The target is an alpha/beta fold hydrolase from Nocardia uniformis, possibly a single domain of it.

Target sequence: MRGLCIRGSWADRPARLAGGGRALGGAGLLLPATARALGAKHQVWLDSMVPDGRCSLLSELREVATEIVNPEWLGVDPIDDHQAAVRFLFHDCPPSTQSWALTTLRRFIPNYAYAHPISLVEEIPSTYVACSLDRTLKPWWCADVAARRLGVHAAVLDTGHCPHVSDPDGVARILTAVMGAPRR

Starting minibinder sequence: MSDREQLKFLLREVLRDQYPEFEGMSDEELDEIIEKRYFNHDPDDEVTVVVTDFGFFFVVRPRRR

Predicted complex (target, then binder):
């Protein structure tokens, strides 16, 4: 089974960074397109932002960011500020894991997707994992969005914002359950 | 636009932003990279797409049990 890491097979080497700290929630915007394109049987959201479908993420954040995001996280660029990355993303990891995780961070900034409403793929089952120790997104908002936008009860891991780094065994157990028995 | 073409459109922007050597690549050249990284698996395998805020990956379960 191929890896459960954020640097996966599509990241060969560190990117040169040109933008500000806009990485929060970006990759979740591509999940619907990715799931459709790969013919996925499941969509798993690891504490990521779920698109609204009626307005862009940028429009939503302009209205409510300070209500749903930790204000101290706003404007932080964890790729350029490793102390902030540890404080907000990897605070629940031992030092060796923190050092490793810092080397794996990449911007994933789909500018088009930030600026446009993104429709969800309702025919593909979703699982949402909310993280109770998250210092970036407010956990209550993540659980609320899972219920309202995905129609699912969020599973909870007692991790920071990056459960695949902090509790890879917990994530693996969830993925094994989602994939279920082999097809006939 | 097909689902695969839509994904490649979005990923080309991400790749060009992440890697200076890709800024000057044609769409066709980038699409070849994307095809090798995202679509190089058995079409009968089960795919689960997993997203974090900083990227996504997919888990491939072979049709073998």
């Amino acid at each position: 089974m191929r890896g459960l890491c954020i640097r996966g097979s599509w990241a060969d080497r560190p990117a040169r960074l040109a933008g500000g700290g806009r990485a929060l929630g970006g990759a979740g915007l591509l999940l619907p397109a990715t799931a459709r394109a790969l013919g996925a049987k499941h969509q798993v959201w690891l504490d990521s932002m779920v698109p609204d479908g009626r307005c862009s993420l940028l429009s939503e954040l302009r209205e409510v960011a300070t209500e749903i995001v930790n204000p101290e996280w706003l404007g932080v660029d964890p790729i350029d500020d490793h102390q902030a990355a540890v404080r907000f993303l990897f605070h629940d990891c031992p030092p060796s894991t923190q050092s490793w995780a810092l080397t794996t961070l990449r911007r994933f900034i789909p500018n088009y997707a930030y600026a446009h409403p993104i429709s969800l793929v309702e025919e593909i089952p979703s699982t949402y994992v909310a993280c109770s120790l998250d210092r970036t997104l407010k956990p209550w908002w993540c659980a609320d969005v899972a219920a309202r936008r995905l129609g699912v009860h969020a599973a909870v891991l007692d991790t920071g914002h990056c459960p695949h780094v902090s509790d890879p065994d917990g994530v693996a157990r969830i993925l094994t359950a989602v994939m279920g028995a082999p097809r006939r | 636009m097909s689902d695969r073409e839509q994904l490649k459109f979005l990923l080309r922007e991400v790749l060009r932003d992440q890697y200076p050597e890709f800024e000057g690549m044609s769409d066709e050249e980038l699409d070849e990279i994307i095809e090798k990284r995202y679509f190089n698996h058995d079409p009968d395998d089960e795919v689960t797409v997993v997203v974090t805020d900083f990227g996504f990956f997919f888990v491939v379960r072979p049709r073998r049990r």

All structures and binding effects described here are computed rather than measured.

## Trial 1: L7S

Is the binder mutation L7S predicted to improve on the template, the best design so far and initially the starting sequence?

Prediction: No, it is a step backward. Leu7, in the binder's first helix, rests against target Thr34 and Ala37. Serine hydrogen-bonds to Thr34 but gives up that nonpolar contact. The binder repositions, and its Val14 leaves target Pro110. A small polar group seems a poor substitute for leucine's bulk here, and Leu7 stays.

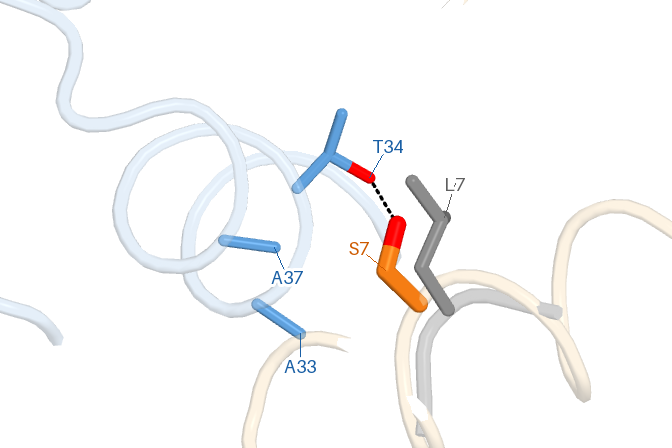
L7S beside target Ala33, Thr34 and Ala37, with the old side chain gray, the new one orange and target residues blue. Throughout, dashed lines are the polar contacts of just the one model drawn; a bond that most other predictions lack is treated as absent in the text.

## Trial 2: D3E and L10F

What is the expected binding outcome of D3E with L10F, relative to the template?

Prediction: Binding is likely impaired. Both sit in the first helix. Glu3 preserves Asp3's salt bridge to target Arg36. Phe10 keeps Leu10's contact with target Leu30 but trades Tyr112 for Phe108 and Pro110, while binder Val14 loses Pro110. The larger ring may displace its neighbor, though the mutations' effects cannot be separated. Neither is kept.

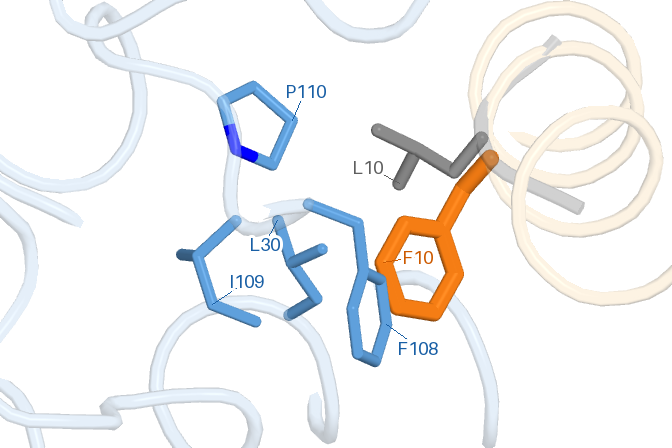
L10F near target Leu30, Phe108 and Pro110, with the old binder overlaid on the new pose.

## Trial 3: F9V and F57D

How would binding shift if the binder took on F9V and F57D?

Prediction: It would probably not shift. In the first helix, Val9 loses Phe9's contact with target Tyr112. In the second strand, Asp57 gives up Phe57's contacts with target Leu4, Cys5 and Trp10 and only grazes Leu17. Neither ring appears essential, perhaps partly because binder Val59 picks up target Leu4. The template is unchanged.

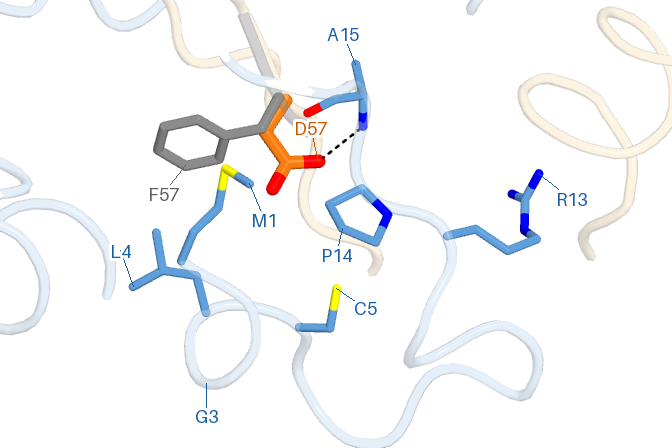
F57D with target residues including Leu4, Cys5 and Arg13.

## Trial 4: T52S and D53K

How is the variant with T52S and D53K expected to fare against the template?

Prediction: It fares worse. Ser52, ending the first strand, retains threonine's contacts with target Leu46 and His164. In the following loop, Asp53 hydrogen-bonds to target His161 and the backbones of Ala27 and Met49. Lys53 abandons these bonds and reaches toward Ala23, Leu89 and Cys162 as the binder moves. The longer, oppositely charged side chain is the likelier cause, but it is not tested alone. Both are discarded.

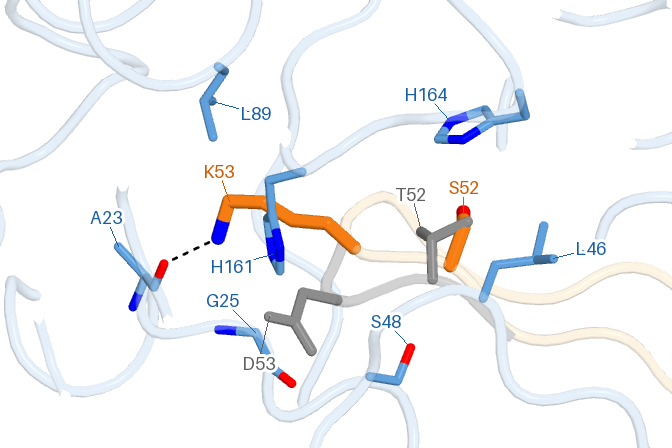
D53K and T52S among target Ala23, Leu46, Leu89, His161 and His164.

## Trial 5: Y38A

What is the expected affinity change for Y38A?

Prediction: A decrease. Tyr38, in the binder's second helix, only brushes target Leu38. Ala38 meets target Trp10 instead, and binder Val47 loses target Leu38. These modest changes do not readily explain the result; the ring may help support the binder's own fold. Tyrosine stays.

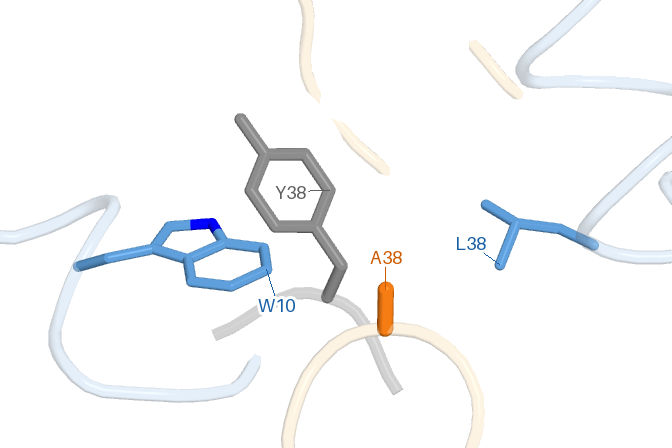
Binder mutation Y38A with target Trp10 and Leu38.

## Trial 6: F56M

Is F56M expected to keep, gain or lose binding to the target?

Prediction: It is likely to gain a great deal. Phe56, in the second strand, touches target Leu30, Thr34 and Phe108; methionine keeps only Leu30 and Thr34. Elsewhere, binder Glu13 gains a hydrogen bond to the backbone of target Asn111 and binder Tyr19 reaches Arg106, although binder Val47 loses some nonpolar contact. A slimmer, flexible side chain may let the first helix settle closer to the target. This variant becomes the template.

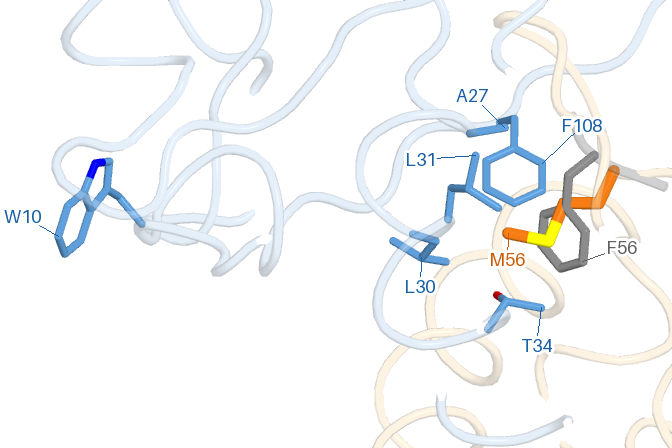
F56M surrounded by target Leu30, Leu31, Thr34 and Phe108.

## Trial 7: L10F and D53E

Is L10F with D53E predicted to be an improvement on the template?

Prediction: No, it is a large step backward. In the first helix, Phe10 touches target Leu30 and Tyr112 just as leucine does. Loop residue Glu53 keeps aspartate's hydrogen bonds, including that to target His161. However, binder Glu13 loses a hydrogen bond to Asn111, and binder Thr52 leaves Leu46. The larger side chains may strain a close fit, but the contacts explain little of so large a drop. Neither is adopted.

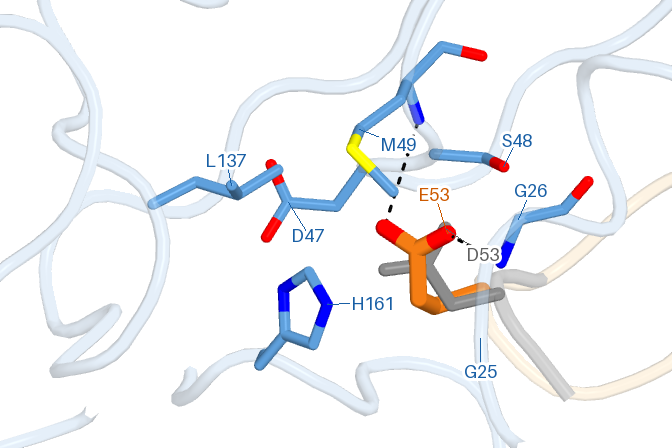
D53E near target Gly25, Gly26, Ser48, Met49 and His161.

## Trial 8: Q18V

What binding outcome is expected for Q18V, relative to the template?

Prediction: Binding is likely much impaired. Gln18, at the end of the first helix, hydrogen-bonds to the backbone of target Arg107. Valine's side chain cannot do this and touches target Ala15 instead. Binder Glu13 detaches from Asn111, and binder Arg37 comes near the like charge of target Arg13. A polar side chain here seems to tether the helix to the target loop, and Gln18 is retained.

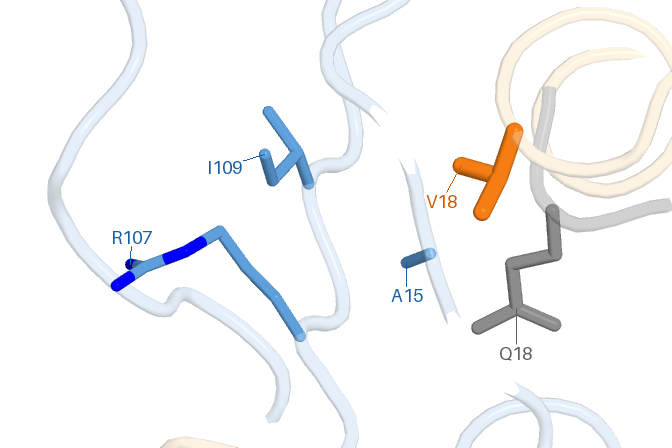
Q18V with target Ala15, Arg107 and Ile109, the old binder superimposed on the new pose.

## Trial 9: V51A and P62K

How would binding change with V51A and P62K?

Prediction: It would probably strengthen. Val51, in the first strand, touches target Ala27, Gly28, Leu31 and Trp45. Alanine keeps only Leu31 of these, but preserves the backbone pairing with Val44 and Leu46 and adds a backbone hydrogen bond to Ser48. Binder Phe57 also gains target Leu175, while binder Asp3 loses its salt bridge. Position 62, in the tail, makes no lasting contact as proline or lysine. The smaller residue at 51 may let the strand sit closer, though Lys62 could contribute indirectly. Both join the template.

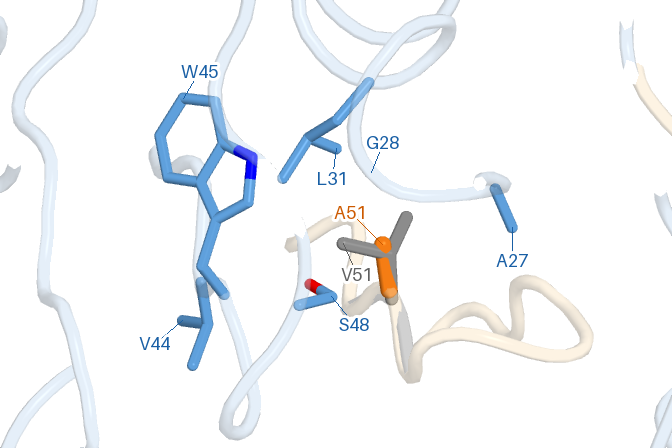
V51A beside target Ala27, Gly28, Leu31, Trp45 and Ser48.

## Trial 10: Q18S

How is Q18S expected to fare compared with the template?

Prediction: It fares about equally. Serine at the end of the first helix stays against target Arg107, and its hydrogen bond goes to the backbone of Ile109 instead. Binder Asp17 also bonds to target Asn111. Together with the valine result, this suggests that bonding to the loop matters more than side-chain length. The template keeps glutamine.

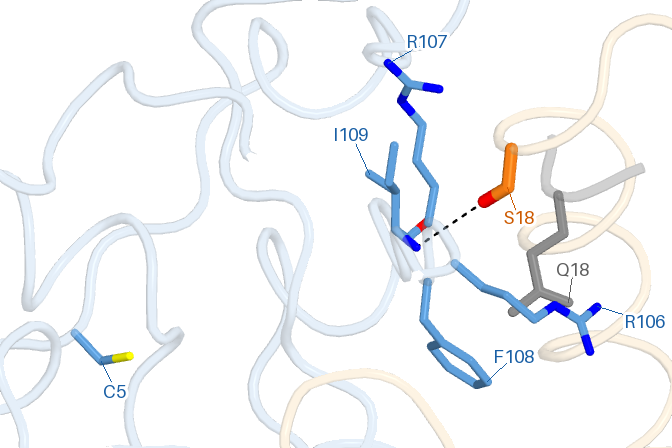
Q18S alongside target Arg107, Phe108 and Ile109.

## Trial 11: F57P

What affinity change is expected from F57P?

Prediction: None to speak of. Phe57, in the second strand, now lies against target Leu46 and Leu175. Pro57 instead takes over target Leu30 and Thr34 from binder Met56, while binder Val47 regains Leu38 and Ala40. Proline lacks the backbone NH used in strand pairing, but the strand seems able to rearrange and exchange one set of nonpolar contacts for another. The mutation is not carried forward.

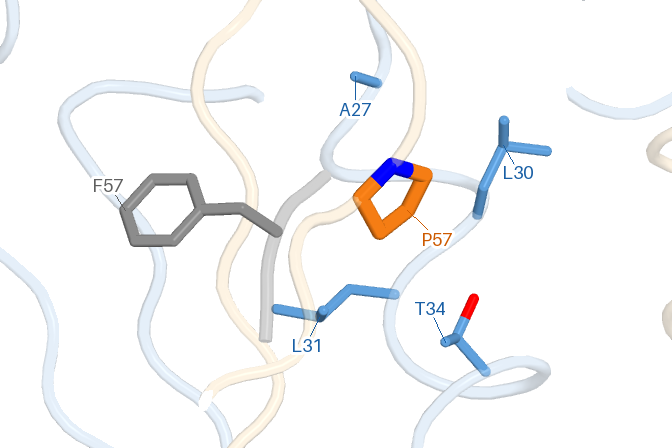
F57P near target Leu30, Leu31 and Thr34, with the old binder overlaid on the new pose.

## Trial 12: Q18S and V49P

Is the variant with Q18S and V49P expected to keep, gain or lose binding?

Prediction: It is likely to keep it. Ser18 again bonds to the backbone of target Ile109. In the first strand, Pro49 loses valine's backbone hydrogen bond to target His42 but keeps the one to Val44, and adds Leu38 and Ala40 to its contacts with Leu31, Thr34 and Ala35. That extra packing may offset the missing bond. Binder Glu13 leaves Asn111 for Tyr112, so its bonds to Asn111 appear replaceable. The template stands.

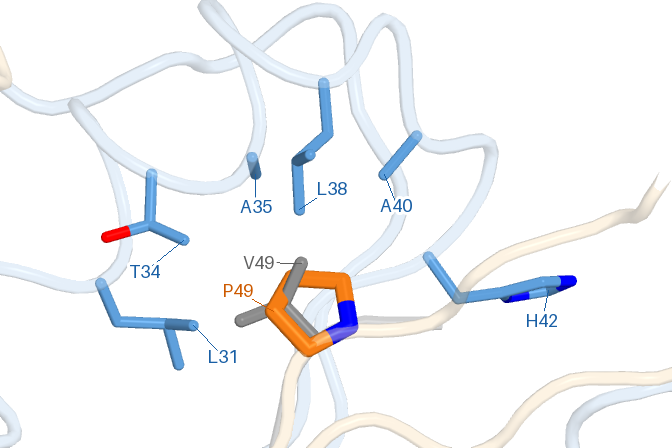
V49P among target Leu31, Thr34, Ala35, Leu38, Ala40 and His42.

## Trial 13: D17H and F57P

Are D17H and F57P together predicted to improve on the template?

Prediction: No, the two designs are roughly equal. In the first helix, Asp17 only skims target Arg107, whereas His17 leans on Ile109. The binder shifts, and Pro57 again replaces binder Met56 against target Leu30 and Thr34, also reaching Leu31. Since F57P alone makes little difference, histidine seems to add little. Neither is kept.

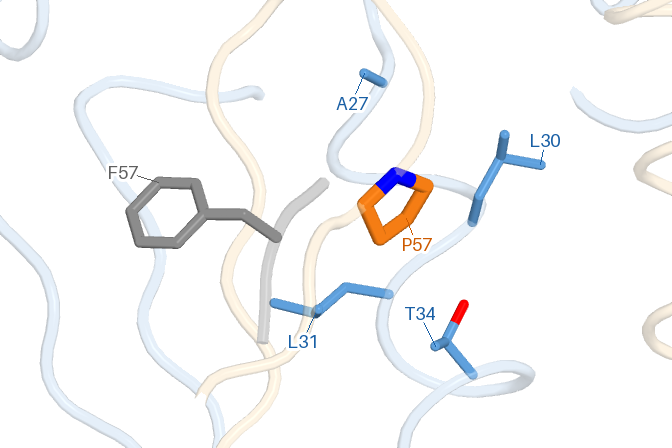
F57P against target Leu30, Leu31 and Thr34, the old binder superimposed on the new pose.

## Trial 14: F9L and D53V

What is the expected outcome of F9L with D53V, relative to the template?

Prediction: Binding is likely much impaired. Leu9, in the first helix, loses target Tyr112. Loop residue Val53 still touches target Gly25 and His161 but loses aspartate's hydrogen bonds to Gly26, Ala27 and His161. The binder moves, and its Gln18 releases the Arg107 backbone. Losing Phe9 was tolerated in trial 3, on an earlier template, so a nonpolar residue at the polar site of Asp53 is the stronger suspect. Both are dropped.

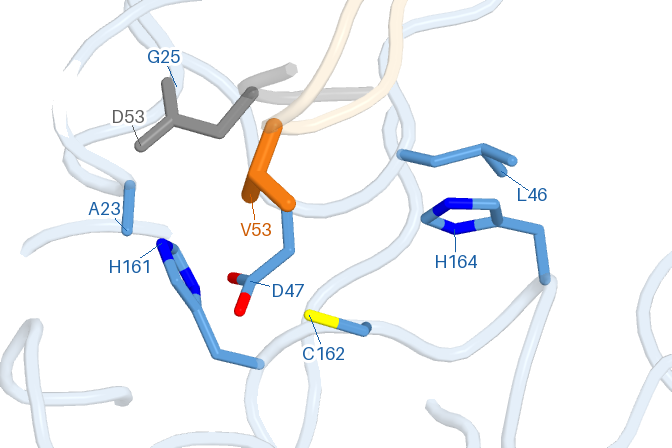
D53V near target Gly25, His161, Cys162 and His164.

## Trial 15: V49P and F57P

How would binding respond if the binder took on V49P and F57P?

Prediction: It would likely weaken sharply. The binder changes position, Pro49 has no stable target contact, and Pro57 only grazes target His161. Valine's backbone pairing with target His42 and Val44 is gone, as are binder Glu13's bonds to Asn111. Each proline was tolerated in a separate variant, but one in each strand may disrupt the sheet more than it can absorb. The template is unchanged.

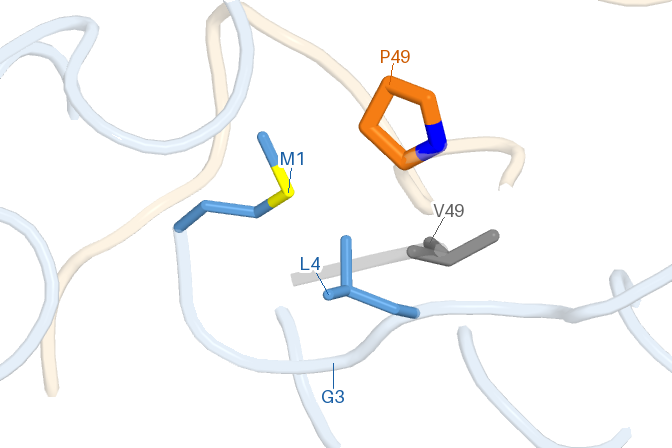
V49P with target Met1, Gly3 and Leu4, the old binder overlaid on the new pose.

## Trial 16: E46I and V47L

How is the variant with E46I and V47L expected to fare against the template?

Prediction: It fares far worse. At the start of the first strand, Glu46 lies along target Lys41, which Ile46 scarcely reaches. Leu47 keeps valine's backbone bond to Lys41 and adds contacts with Leu38 and Ala40, yet the binder shifts and its Glu13 leaves Asn111. Losing an acid beside lysine, or adding bulk under the strand, could be responsible. Neither mutation is retained.

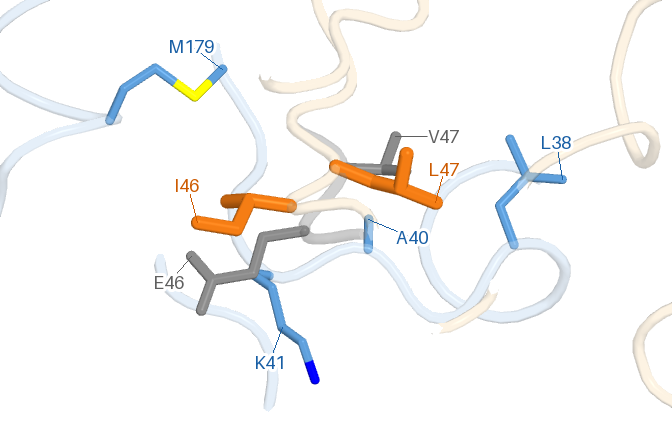
V47L and E46I beside target Leu38, Ala40, Lys41 and Met179.

## Trial 17: L7M and F57I

What is the expected affinity change for L7M with F57I?

Prediction: A large decrease. In the template, Leu7 in the first helix meets target Ala33, Thr34 and Ala37, and Phe57 in the second strand meets Leu46 and Leu175. The variant cannot be placed reliably on the target, so its contacts offer no explanation. Position 57 has tolerated other residues while L7S was unfavorable, which tentatively points to Met7. Both are discarded.

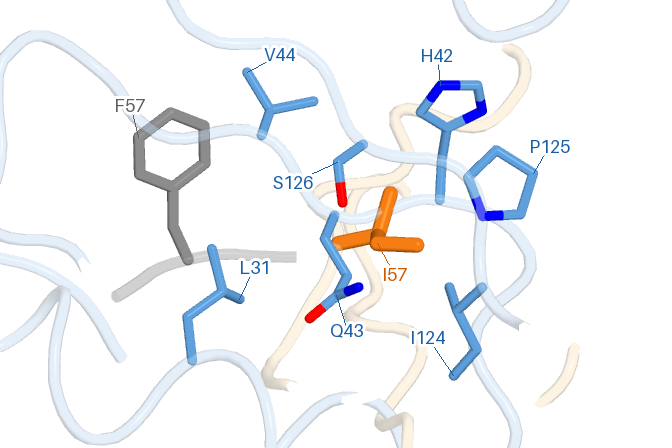
F57I near target Leu31, His42 and Val44, with the variant overlaid on the earlier design's pose.

## The resulting design

The best design is the one from trial 9, carrying V51A, F56M and P62K. It is predicted to bind far better than the starting design, with a confidently modelled interface.

Final sequence: MSDREQLKFLLREVLRDQYPEFEGMSDEELDEIIEKRYFNHDPDDEVTVVATDFGMFFVVRKRRR

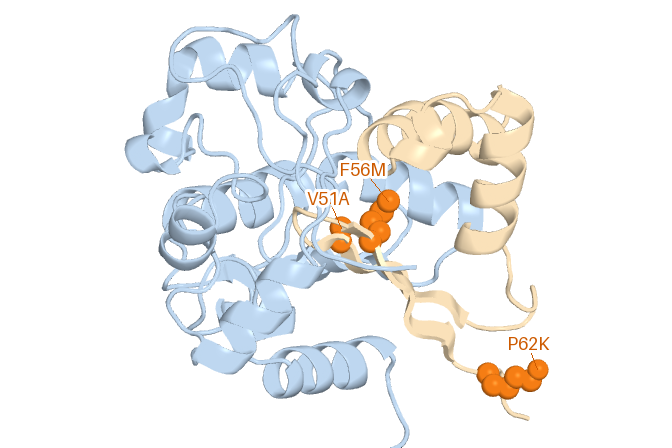
The final complex, with the target pale blue, the binder pale orange and the side chains that differ from the start as orange spheres.

## What the target wants

The predictions favor a binder strand, residues 47 to 51, whose backbone pairs with target Lys41 to Leu46. They favor moderate nonpolar side chains against the target helix around Leu30 to Ala37: leucine at binder positions 7 and 10, valine at 49, and methionine rather than phenylalanine at 56. Alanine at 51 also looks favorable, though it is tested only with Lys62.

Polar anchors complete the modelled interface. Binder position 18 needs a side chain, such as glutamine or serine, that can hydrogen-bond to the target backbone at Arg107 or Ile109. Position 53 does best as aspartate beside target His161, although every replacement there came with another mutation. Binder positions 9, 17 and 57 appear more forgiving.

The predictions argue against serine at binder position 7, alanine at 38, valine at 18 and prolines in both strands at once. With less certainty, they also discourage methionine at 7, phenylalanine at 10 and the pairing of Ile46 with Leu47.